# Reshaping a minibinder for a MazZ domain protein

The target is a dATP/dGTP diphosphohydrolase MazZ domain-containing protein from Gammaproteobacteria, possibly just one domain of it.

Target sequence: MMREDTYPGLEADDFGGMTPIGNTIRDAWAFGLLPEGETCGGWTLRALQRVHEQVVAVWEDCEYDTARLPAEWRAAHERIHMAAIARALELGWKPEERELPPVPKPGGRD

Starting design, an 80-residue minibinder: SEERIRQLSELESIENLAEKLTAKTGRRRRRRPNDPNDPKVRRMVEALEFLQSLVEIAFPSGEAEKIQRKIRKALKILRQ

Predicted starting complex, target first:
Amino acid sequence: MMREDTYPGLEADDFGGMTPIGNTIRDAWAFGLLPEGETCGGWTLRALQRVHEQVVAVWEDCEYDTARLPAEWRAAHERIHMAAIARALELGWKPEERELPPVPKPGGRD
Amino acid sequence: SEERIRQLSELESIENLAEKLTAKTGRRRRRRPNDPNDPKVRRMVEALEFLQSLVEIAFPSGEAEKIQRKIRKALKILRQ
């Protein structure tokens, strides 16, 4: 795995991307900033920071409140992050090793 | 080296974002410490953790110590 100023991609990241970078990539999917499924493998850190800035701008516009997101983006955000948690659990991810990250609350399909 | 100068300029930009995120919290004493379950706090923590991850990957030691320290301080403030 190469780590010379590039990101290895969601699949190579811890538990399919249960990391701050992985969370940001999934936010970018939900907000239409990246095509859903883009894993950003081989992307430079500069390119990832450009996406990150756009994601933060979306959060700033809604005062960091998920309830203020447009309904389509709020629904996508919940669905995408719930799927990521389910996959991470299949890979052996244990939320108890971190303080409860309350980010993706199971909406209704638990 | 020219690429390193550009990377350090990007890290300065990262530092400014970290300070901006910290300034947006209600850290004033008229309330209580930040609630770690508050959605605003969680989003800001995630943004700073992204920046921390980026810096750790790009600069494993030495060159970004000041910025890493500022990010850690900002995270500590938000988590209090």
């Amino acid at each position: 795995m190469m780590r010379e100023d590039t990101y290895p991609g969601l699949e190579a990241d811890d538990f399919g991307g249960m990391t701050p970078i992985g969370n940001t990539i999934r936010d970018a999917w939900a907000f239409g900033l990246l095509p859903e499924g883009e894993t950003c493998g081989g992307w430079t850190l500069r390119a990832l920071q450009r996406v990150h800035e756009q994601v933060v701008a979306v959060w700033e516009d809604c005062e960091y409140d998920t309830a203020r997101l447009p309904a389509e983006w709020r629904a996508a955000h919940e669905r995408i992050h719930m799927a990521a948690i389910a996959r991470a659990l299949e890979l052996g991810w244990k939320p108890e090793e971190r303080e409860l990250p309350p980010v993706p609350k199971p909406g209704g399909r638990d | 080296s020219e690429e390193r100068i550009r990377q350090l300029s990007e890290l300065e930009s990262i530092e400014n974002l970290a300070e901006k995120l910290t300034a947006k919290t209600g850290r004033r004493r008229r309330r209580r410490p930040n609630d770690p379950n508050d959605p605003k706090v969680r989003r800001m923590v995630e943004a700073l953790e992204f920046l921390q991850s980026l810096v750790e990957i790009a600069f494993p030691s030495g060159e970004a110590e000041k910025i890493q320290r500022k990010i850690r301080k900002a995270l500590k403030i938000l988590r209090q």

All structures and binding effects described here come from computation, and none has been measured.

The starting design lays its second helix across the target. Binder Phe50 rests among target Pro20, Ile21, Thr24, Leu48 and His52, while binder Leu54 and Ile57 cover target Leu45. Toward the other end of that helix, Lys40, Arg43 and Met44 gather around target Tyr64. The binder's first helix adds salt bridges, from Glu10 to target Arg50 and from Lys20 to target Glu60.

Each mutant carries swaps in the binder and is compared with the reference, the best design so far, from which it is made.

1. Q7K with S13E is predicted to weaken binding to the target. Both swaps lie in helix 1, at positions with no lasting contact before. Lys7 only grazes target Asp5. Glu13 pairs with target Arg50 but sits near the like-charged target Glu53, and binder Glu10 loses its own bridge to that arginine. A new salt bridge may add little when it displaces another.

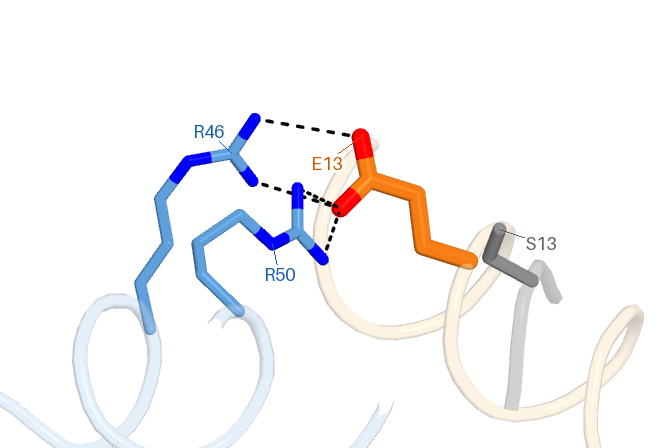
S13E beside target Arg46 and Arg50, with the old side chain gray, the new one orange and target residues blue. In every panel, a dashed line is a polar contact in that particular model; only those that persist from model to model count as bonds in the text.

2. Predicted binding after K24E and F50L deteriorates sharply. In the reference, binder Lys24 lies against target Glu60 and Tyr64, and Phe50 covers the largely nonpolar patch around target Ile21. The mutant cannot be placed reliably, so its contacts are unknown. Charge repulsion at position 24 and loss of the ring at position 50 are both plausible causes.

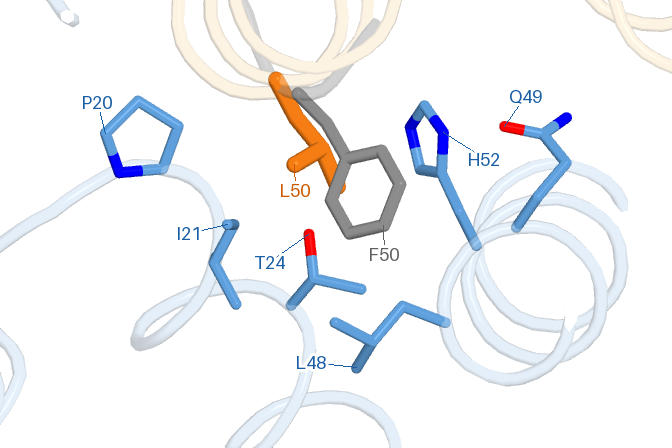
F50L with target Pro20, Ile21, Thr24, Leu48 and His52.

3. Incorporating M44F and I57W is expected to reduce affinity greatly. Both swaps enlarge helix 2 side chains that already touch the target, Met44 at target Tyr64 and Ile57 at target Leu45. No dependable bound arrangement emerges. The rings may be too bulky, but neither can be blamed alone.

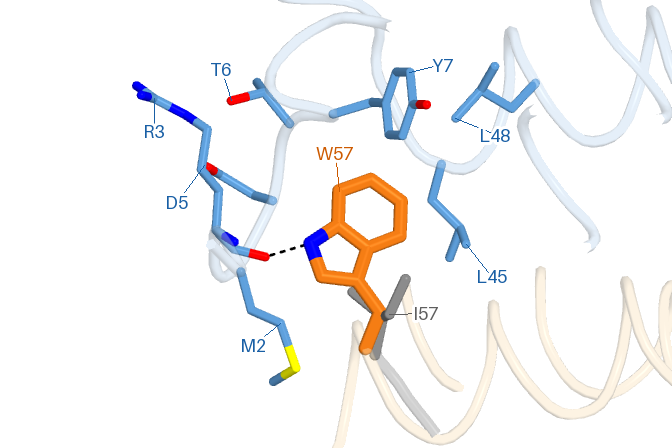
I57W with target Asp5, Thr6, Tyr7 and Leu45.

4. The modelled affinity conferred by A47Q and F59G exceeds that of the reference. In helix 2, Ala47 hardly reaches target His52 and Val56, whereas the longer Gln47 rests on the valine. Loop position 59 makes no stable contact in either form. The binder shifts, trading its original salt bridges for one from Lys24 to target Glu60 and a hydrogen bond from Ser9 to target Arg46. Better filling or a freer loop could be responsible. Both swaps enter the reference.

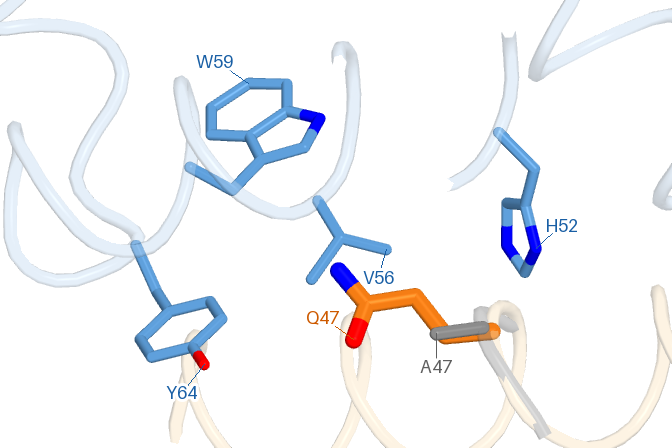
A47Q with target His52, Val56, Trp59 and Tyr64.

5. The prediction for I14V with F50L is strongly affinity-reducing. Binder Ile14, in helix 1, lies against target Gln49 and makes a backbone hydrogen bond with it, while Phe50 occupies its usual patch. With both side chains trimmed, the binder finds no convincing placement, perhaps because too much nonpolar surface is gone.

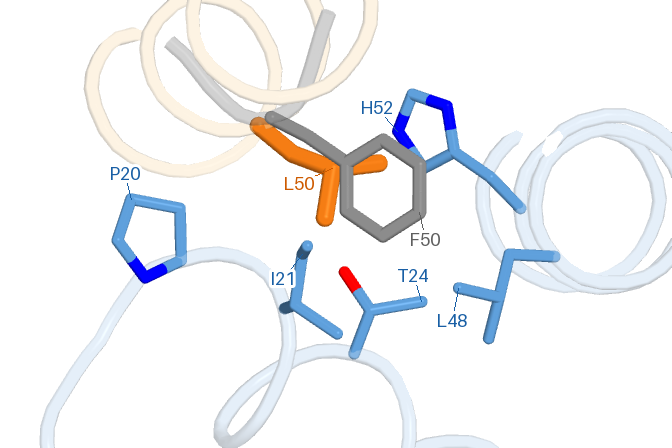
F50L beside target Pro20, Ile21, Thr24, Leu48 and His52.

6. Modelling estimates that R6E with F50L greatly diminishes binding. Binder Arg6 sits near the like-charged target Arg3, and Glu6 removes that pairing without finding a partner. Leu50 keeps most of the ring's neighbours but loses target Leu48, and binder Ile57 leaves target Tyr7. F50L has now fared badly alongside three different swaps, which suggests, without isolating it, that leucine underfills this site.

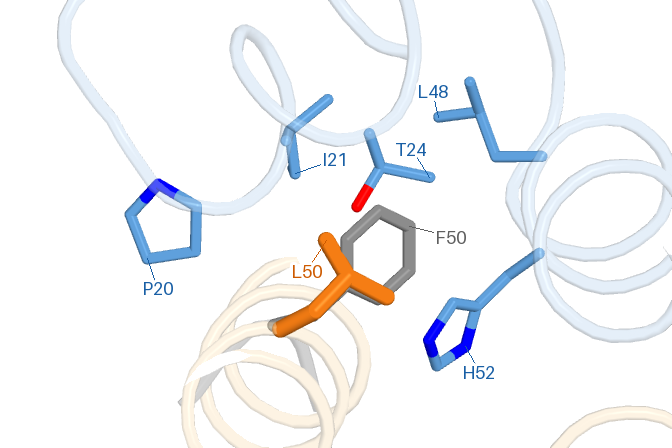
F50L among target Pro20, Ile21, Thr24, Leu48 and His52.

7. L54I with I57V is predicted to weaken binding severely. In the reference, binder Leu54 meets target Leu48 and Gln49, and Ile57 spans target Asp5, Thr6, Tyr7 and Leu45. Each replacement rests only on target Leu45, and the binder moves. Even conservative swaps alter branching and reach, which seem to matter at this end of helix 2.

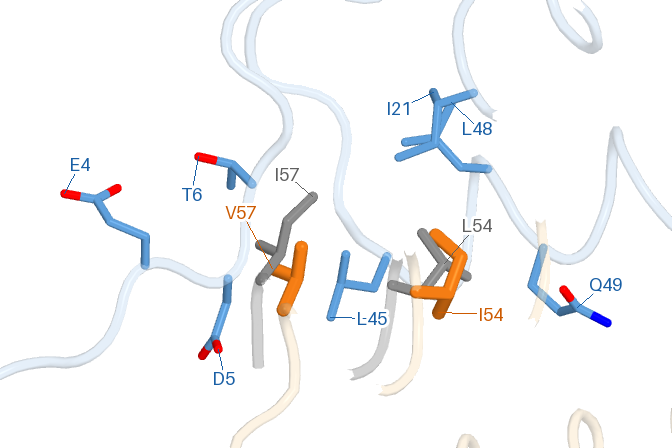
I57V and L54I with target Asp5, Thr6, Leu45, Leu48 and Gln49.

8. Computed binding after S13E and E49D improves. Ser13's hydrogen bond to target Gln49 gives way to salt bridges from Glu13 to target Arg46 and Arg50, and binder Glu10 settles against target Leu45 and Arg46. Asp49, in helix 2, touches target Pro20 as Glu49 does. Unlike in mutant 1, Glu10 has no bridge to lose, which may let the added acid pay off. Both swaps are carried forward.

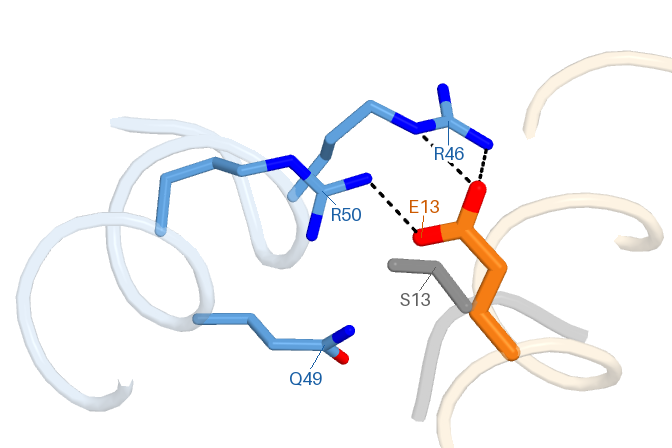
S13E with target Arg46, Gln49 and Arg50.

9. Incorporating R43W and F50W is expected to cut affinity steeply. Trp43 keeps target Tyr64 but exchanges target Trp59 for Val56. Trp50 retains the phenylalanine's patch and hydrogen-bonds to target Gln49. Between them, however, binder Gln47 loses its hold on target His52 and Val56. The large rings may crowd out a useful neighbour, so it pays to look beyond the swapped residues.

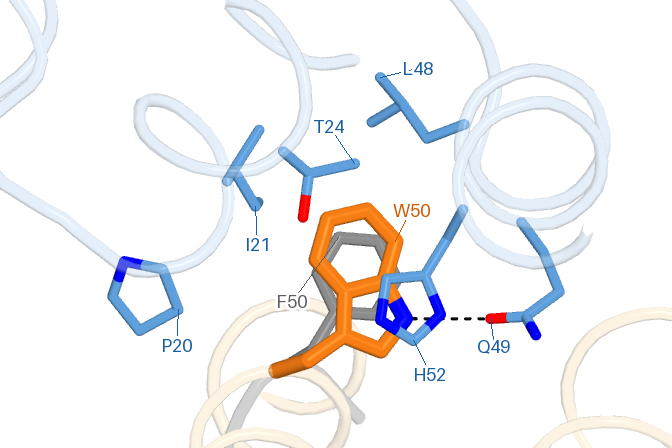
F50W with target Pro20, Ile21, Thr24, Leu48, Gln49 and His52.

10. The predicted affinity conferred by E3R and R43H surpasses that of the reference. Early in helix 1, Glu3 only brushes target Arg3, whereas the new arginine lies against the oppositely charged target Asp5. His43 trades target Trp59 for Val56 and keeps target Tyr64, as tryptophan does, but this smaller ring leaves binder Gln47 engaged. Binder Arg6 also gains target Thr44, and Glu10 gains a hydrogen bond to the backbone of target Leu45. Either swap could be responsible, and both join the reference.

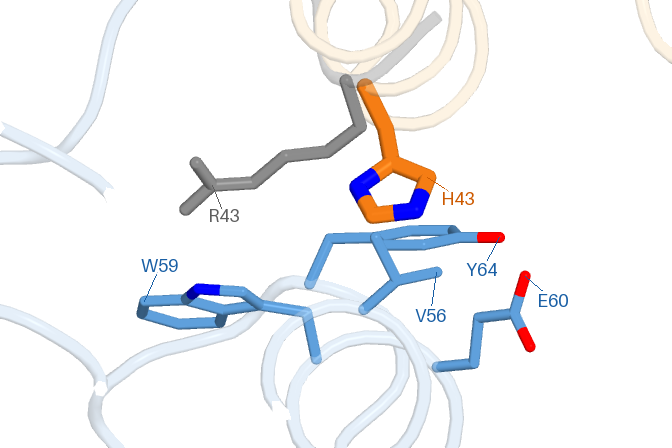
R43H with target Val56, Trp59, Glu60 and Tyr64.

11. Q7H with K40M is computed to be affinity-reducing. Where Gln7 skims target Asp5, His7 hydrogen-bonds to it and also reaches target Leu45. Met40 rests on target Tyr64 much as lysine does. Binder Arg6 and Glu10 lose the contacts they have just acquired, which may outweigh the local gain.

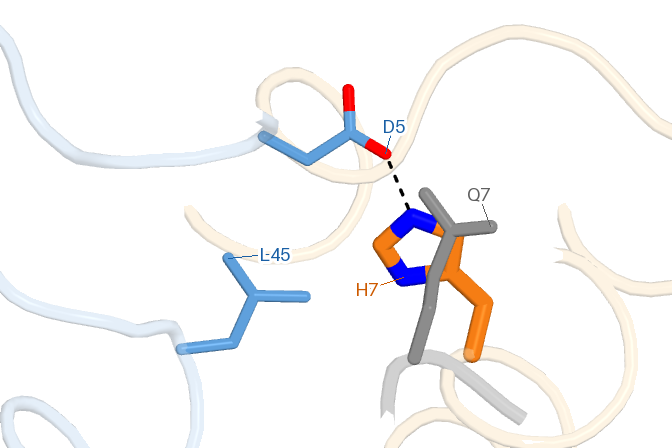
Q7H with target Asp5 and Leu45.

12. Modelling estimates that Q7K with K76E leaves binding about the same. Lys7 turns a glancing contact with target Asp5 into a salt bridge, while position 76, in helix 3, stays off the interface. Surface ion pairs often barely repay the cost of shedding water, which may apply here. The reference stands.

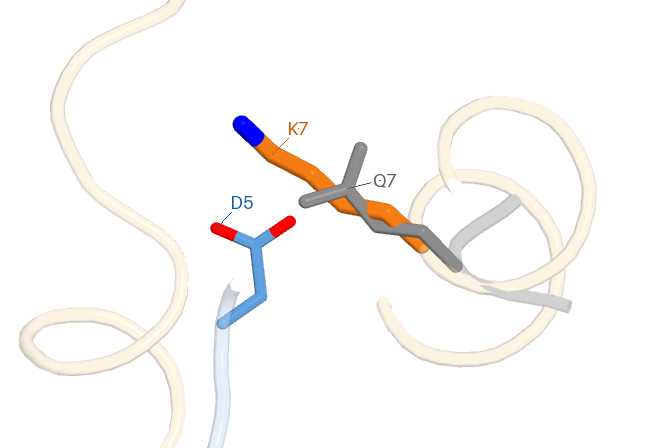
Q7K with target Asp5.

13. R3E with I57A is predicted to weaken binding considerably. Glu3 gives up the arginine's contact with target Asp5. Ala57 loses target Thr6 and Tyr7 and scarcely reaches target Asp5 and Leu45. As with valine in mutant 7, a shorter side chain seems unable to span the target's loop and helix, although the charge reversal may share the blame.

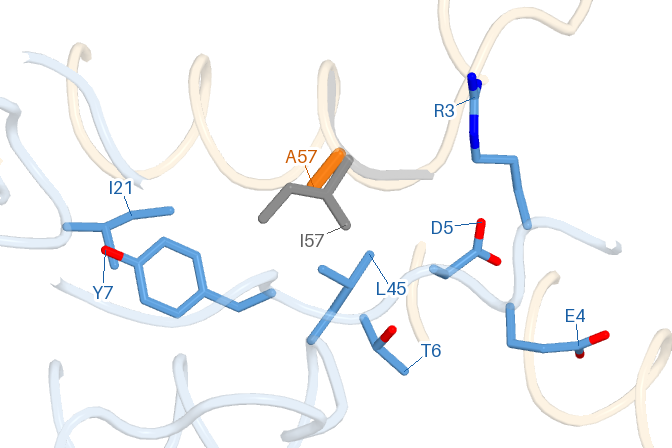
I57A with target Asp5, Thr6, Tyr7 and Leu45.

14. Modelled binding after L17V and L51K deteriorates greatly. Leu17, in helix 1, leans on target Gln49, a contact Val17 cannot maintain. In helix 2, Leu51 brushes that same glutamine, and Lys51 lightly touches it and target His52. These small differences do not explain so large a loss, though the leucines might also support the binder's own fold.

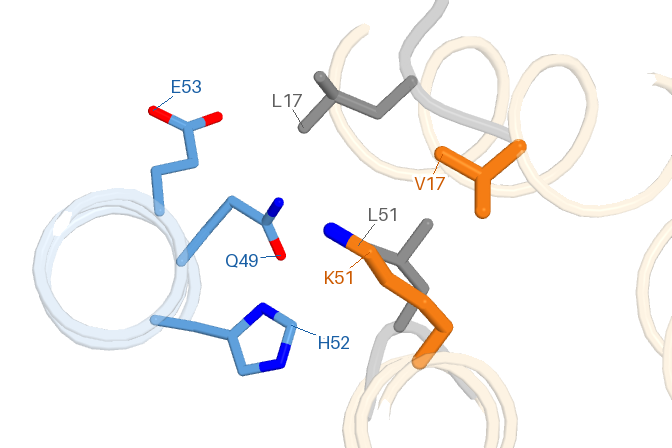
L51K and L17V with target Gln49, His52 and Glu53.

15. Incorporating Q7K and G62E is not expected to alter affinity appreciably. Lys7 meets target Asp5 more fully than glutamine does, this time without a salt bridge. Position 62, in helix 3, has no lasting target contact before or after. Neither swap is kept.

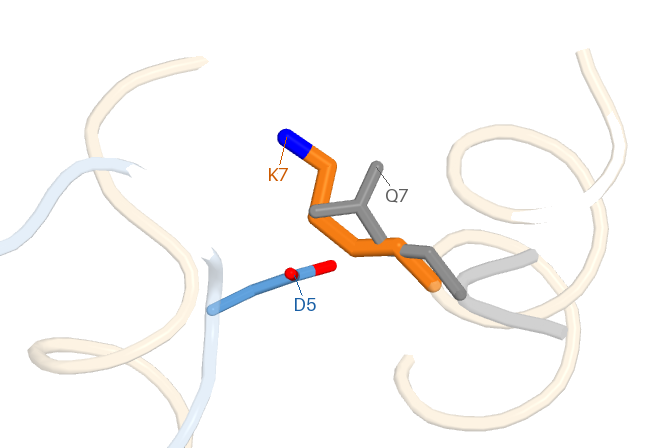
Q7K beside target Asp5.

16. The computed affinity conferred by K40V and Q52E roughly equals that of the reference. Val40 preserves the lysine's contact with target Tyr64, suggesting that this contact needs no positive charge. Binder position 52, also in helix 2, engages the target in neither form. The reference is unchanged.

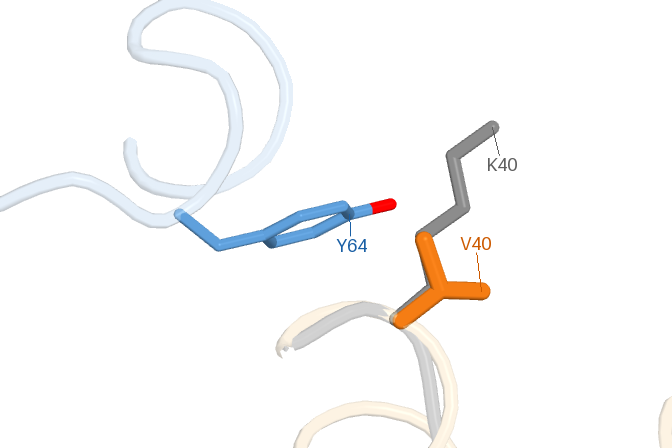
K40V with target Tyr64.

17. The prediction for P39R with L54E is heavily affinity-reducing. Pro39, early in helix 2, touches target Tyr64, and Arg39 adds target Trp59. Glu54, however, abandons the leucine's place on target Leu45 and Leu48 and only grazes target Gln49, and the binder docks differently. A carboxylate is costly to bury among leucines, making L54E the likelier cause.

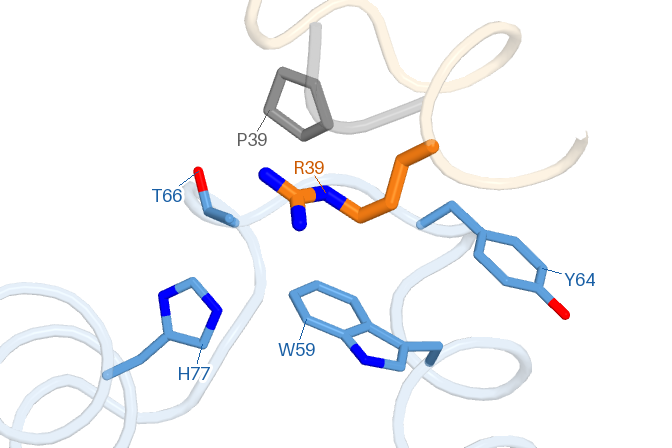
P39R with target Trp59, Tyr64, Thr66 and His77, the old binder overlaid on the new pose.

18. Modelling estimates that S9A with E10V diminishes binding. Ala9 lacks the hydroxyl that bonds to target Arg46. Val10 still lies against target Leu45 and Arg46 but cannot reproduce the glutamate's hydrogen bonds to their backbone. Binder Arg6 also loses its salt bridge to target Asp5. These polar links appear to be worth more than relieving the repulsion between Glu10 and that aspartate.

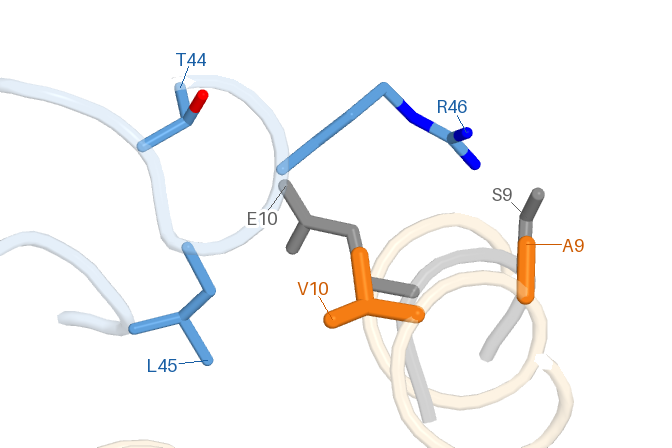
E10V and S9A with target Thr44, Leu45 and Arg46.

19. R3E with E10D is predicted to weaken binding. Glu3 leaves target Asp5 and merely skims target Arg3 and Glu4. Asp10 forms a salt bridge with target Arg46 but loses the backbone hydrogen bonds, and binder Arg6 again lets go of target Asp5 and Thr44. Glutamate's extra length may matter beyond its charge, though the two swaps cannot be separated.

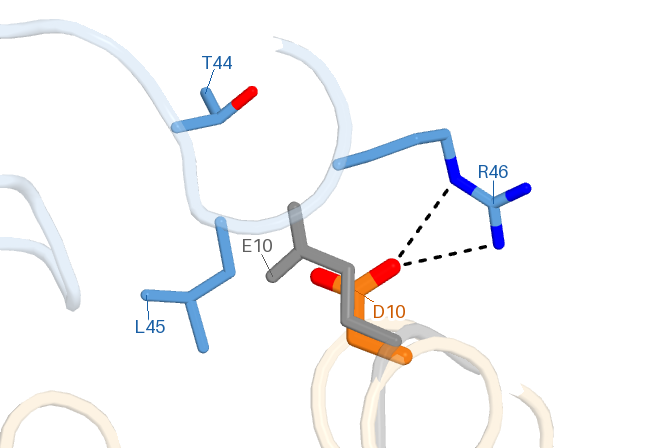
E10D with target Thr44, Leu45 and Arg46.

The best design overall is mutant 10, which carries E3R, S13E, R43H, A47Q, E49D and F59G and is predicted to bind far better than the starting design.

Final sequence: SERRIRQLSELEEIENLAEKLTAKTGRRRRRRPNDPNDPKVRHMVEQLDFLQSLVEIAGPSGEAEKIQRKIRKALKILRQ

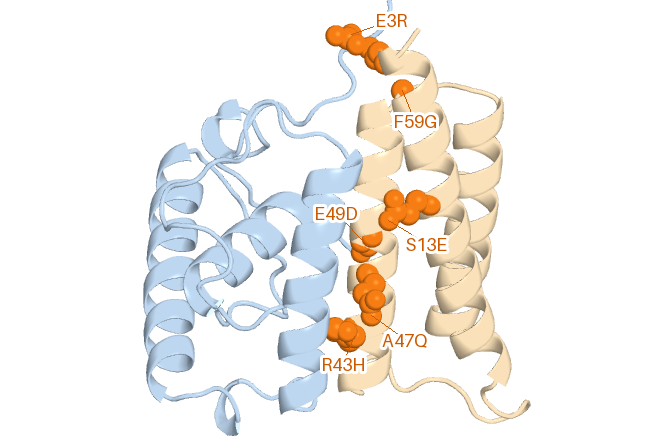
The whole final complex, with the target pale blue, the binder pale orange and side chains that differ from the start as orange spheres.

For this target, the predictions favor a closely fitted nonpolar core on binder helix 2. Phe50 covers the patch around target Ile21, Leu48 and His52, Leu54 sits on target Leu45 and Leu48, and Ile57 reaches the target loop from Asp5 to Tyr7. Alongside them, the favored design sets the medium-sized polar Gln47 and His43 along target His52, Val56 and Tyr64.

On helix 1, the predictions favor complementary charge and well-placed hydrogen bonds: binder Arg3 and Arg6 near target Asp5, binder Ser9 and Glu13 at target Arg46, and a glutamate at position 10 to reach the target backbone. The swaps tried at binder positions 52, 62 and 76 appear neutral, as do lysine at 7 and valine at 40.

The predictions argue against shrinking or enlarging binder residues 50 and 57, charging or rebranching residue 54, crowding Gln47, or replacing Leu17 and Leu51 together. Because every mutant carries two swaps, these preferences are inferences, best supported where different mutants agree, as at positions 50 and 57.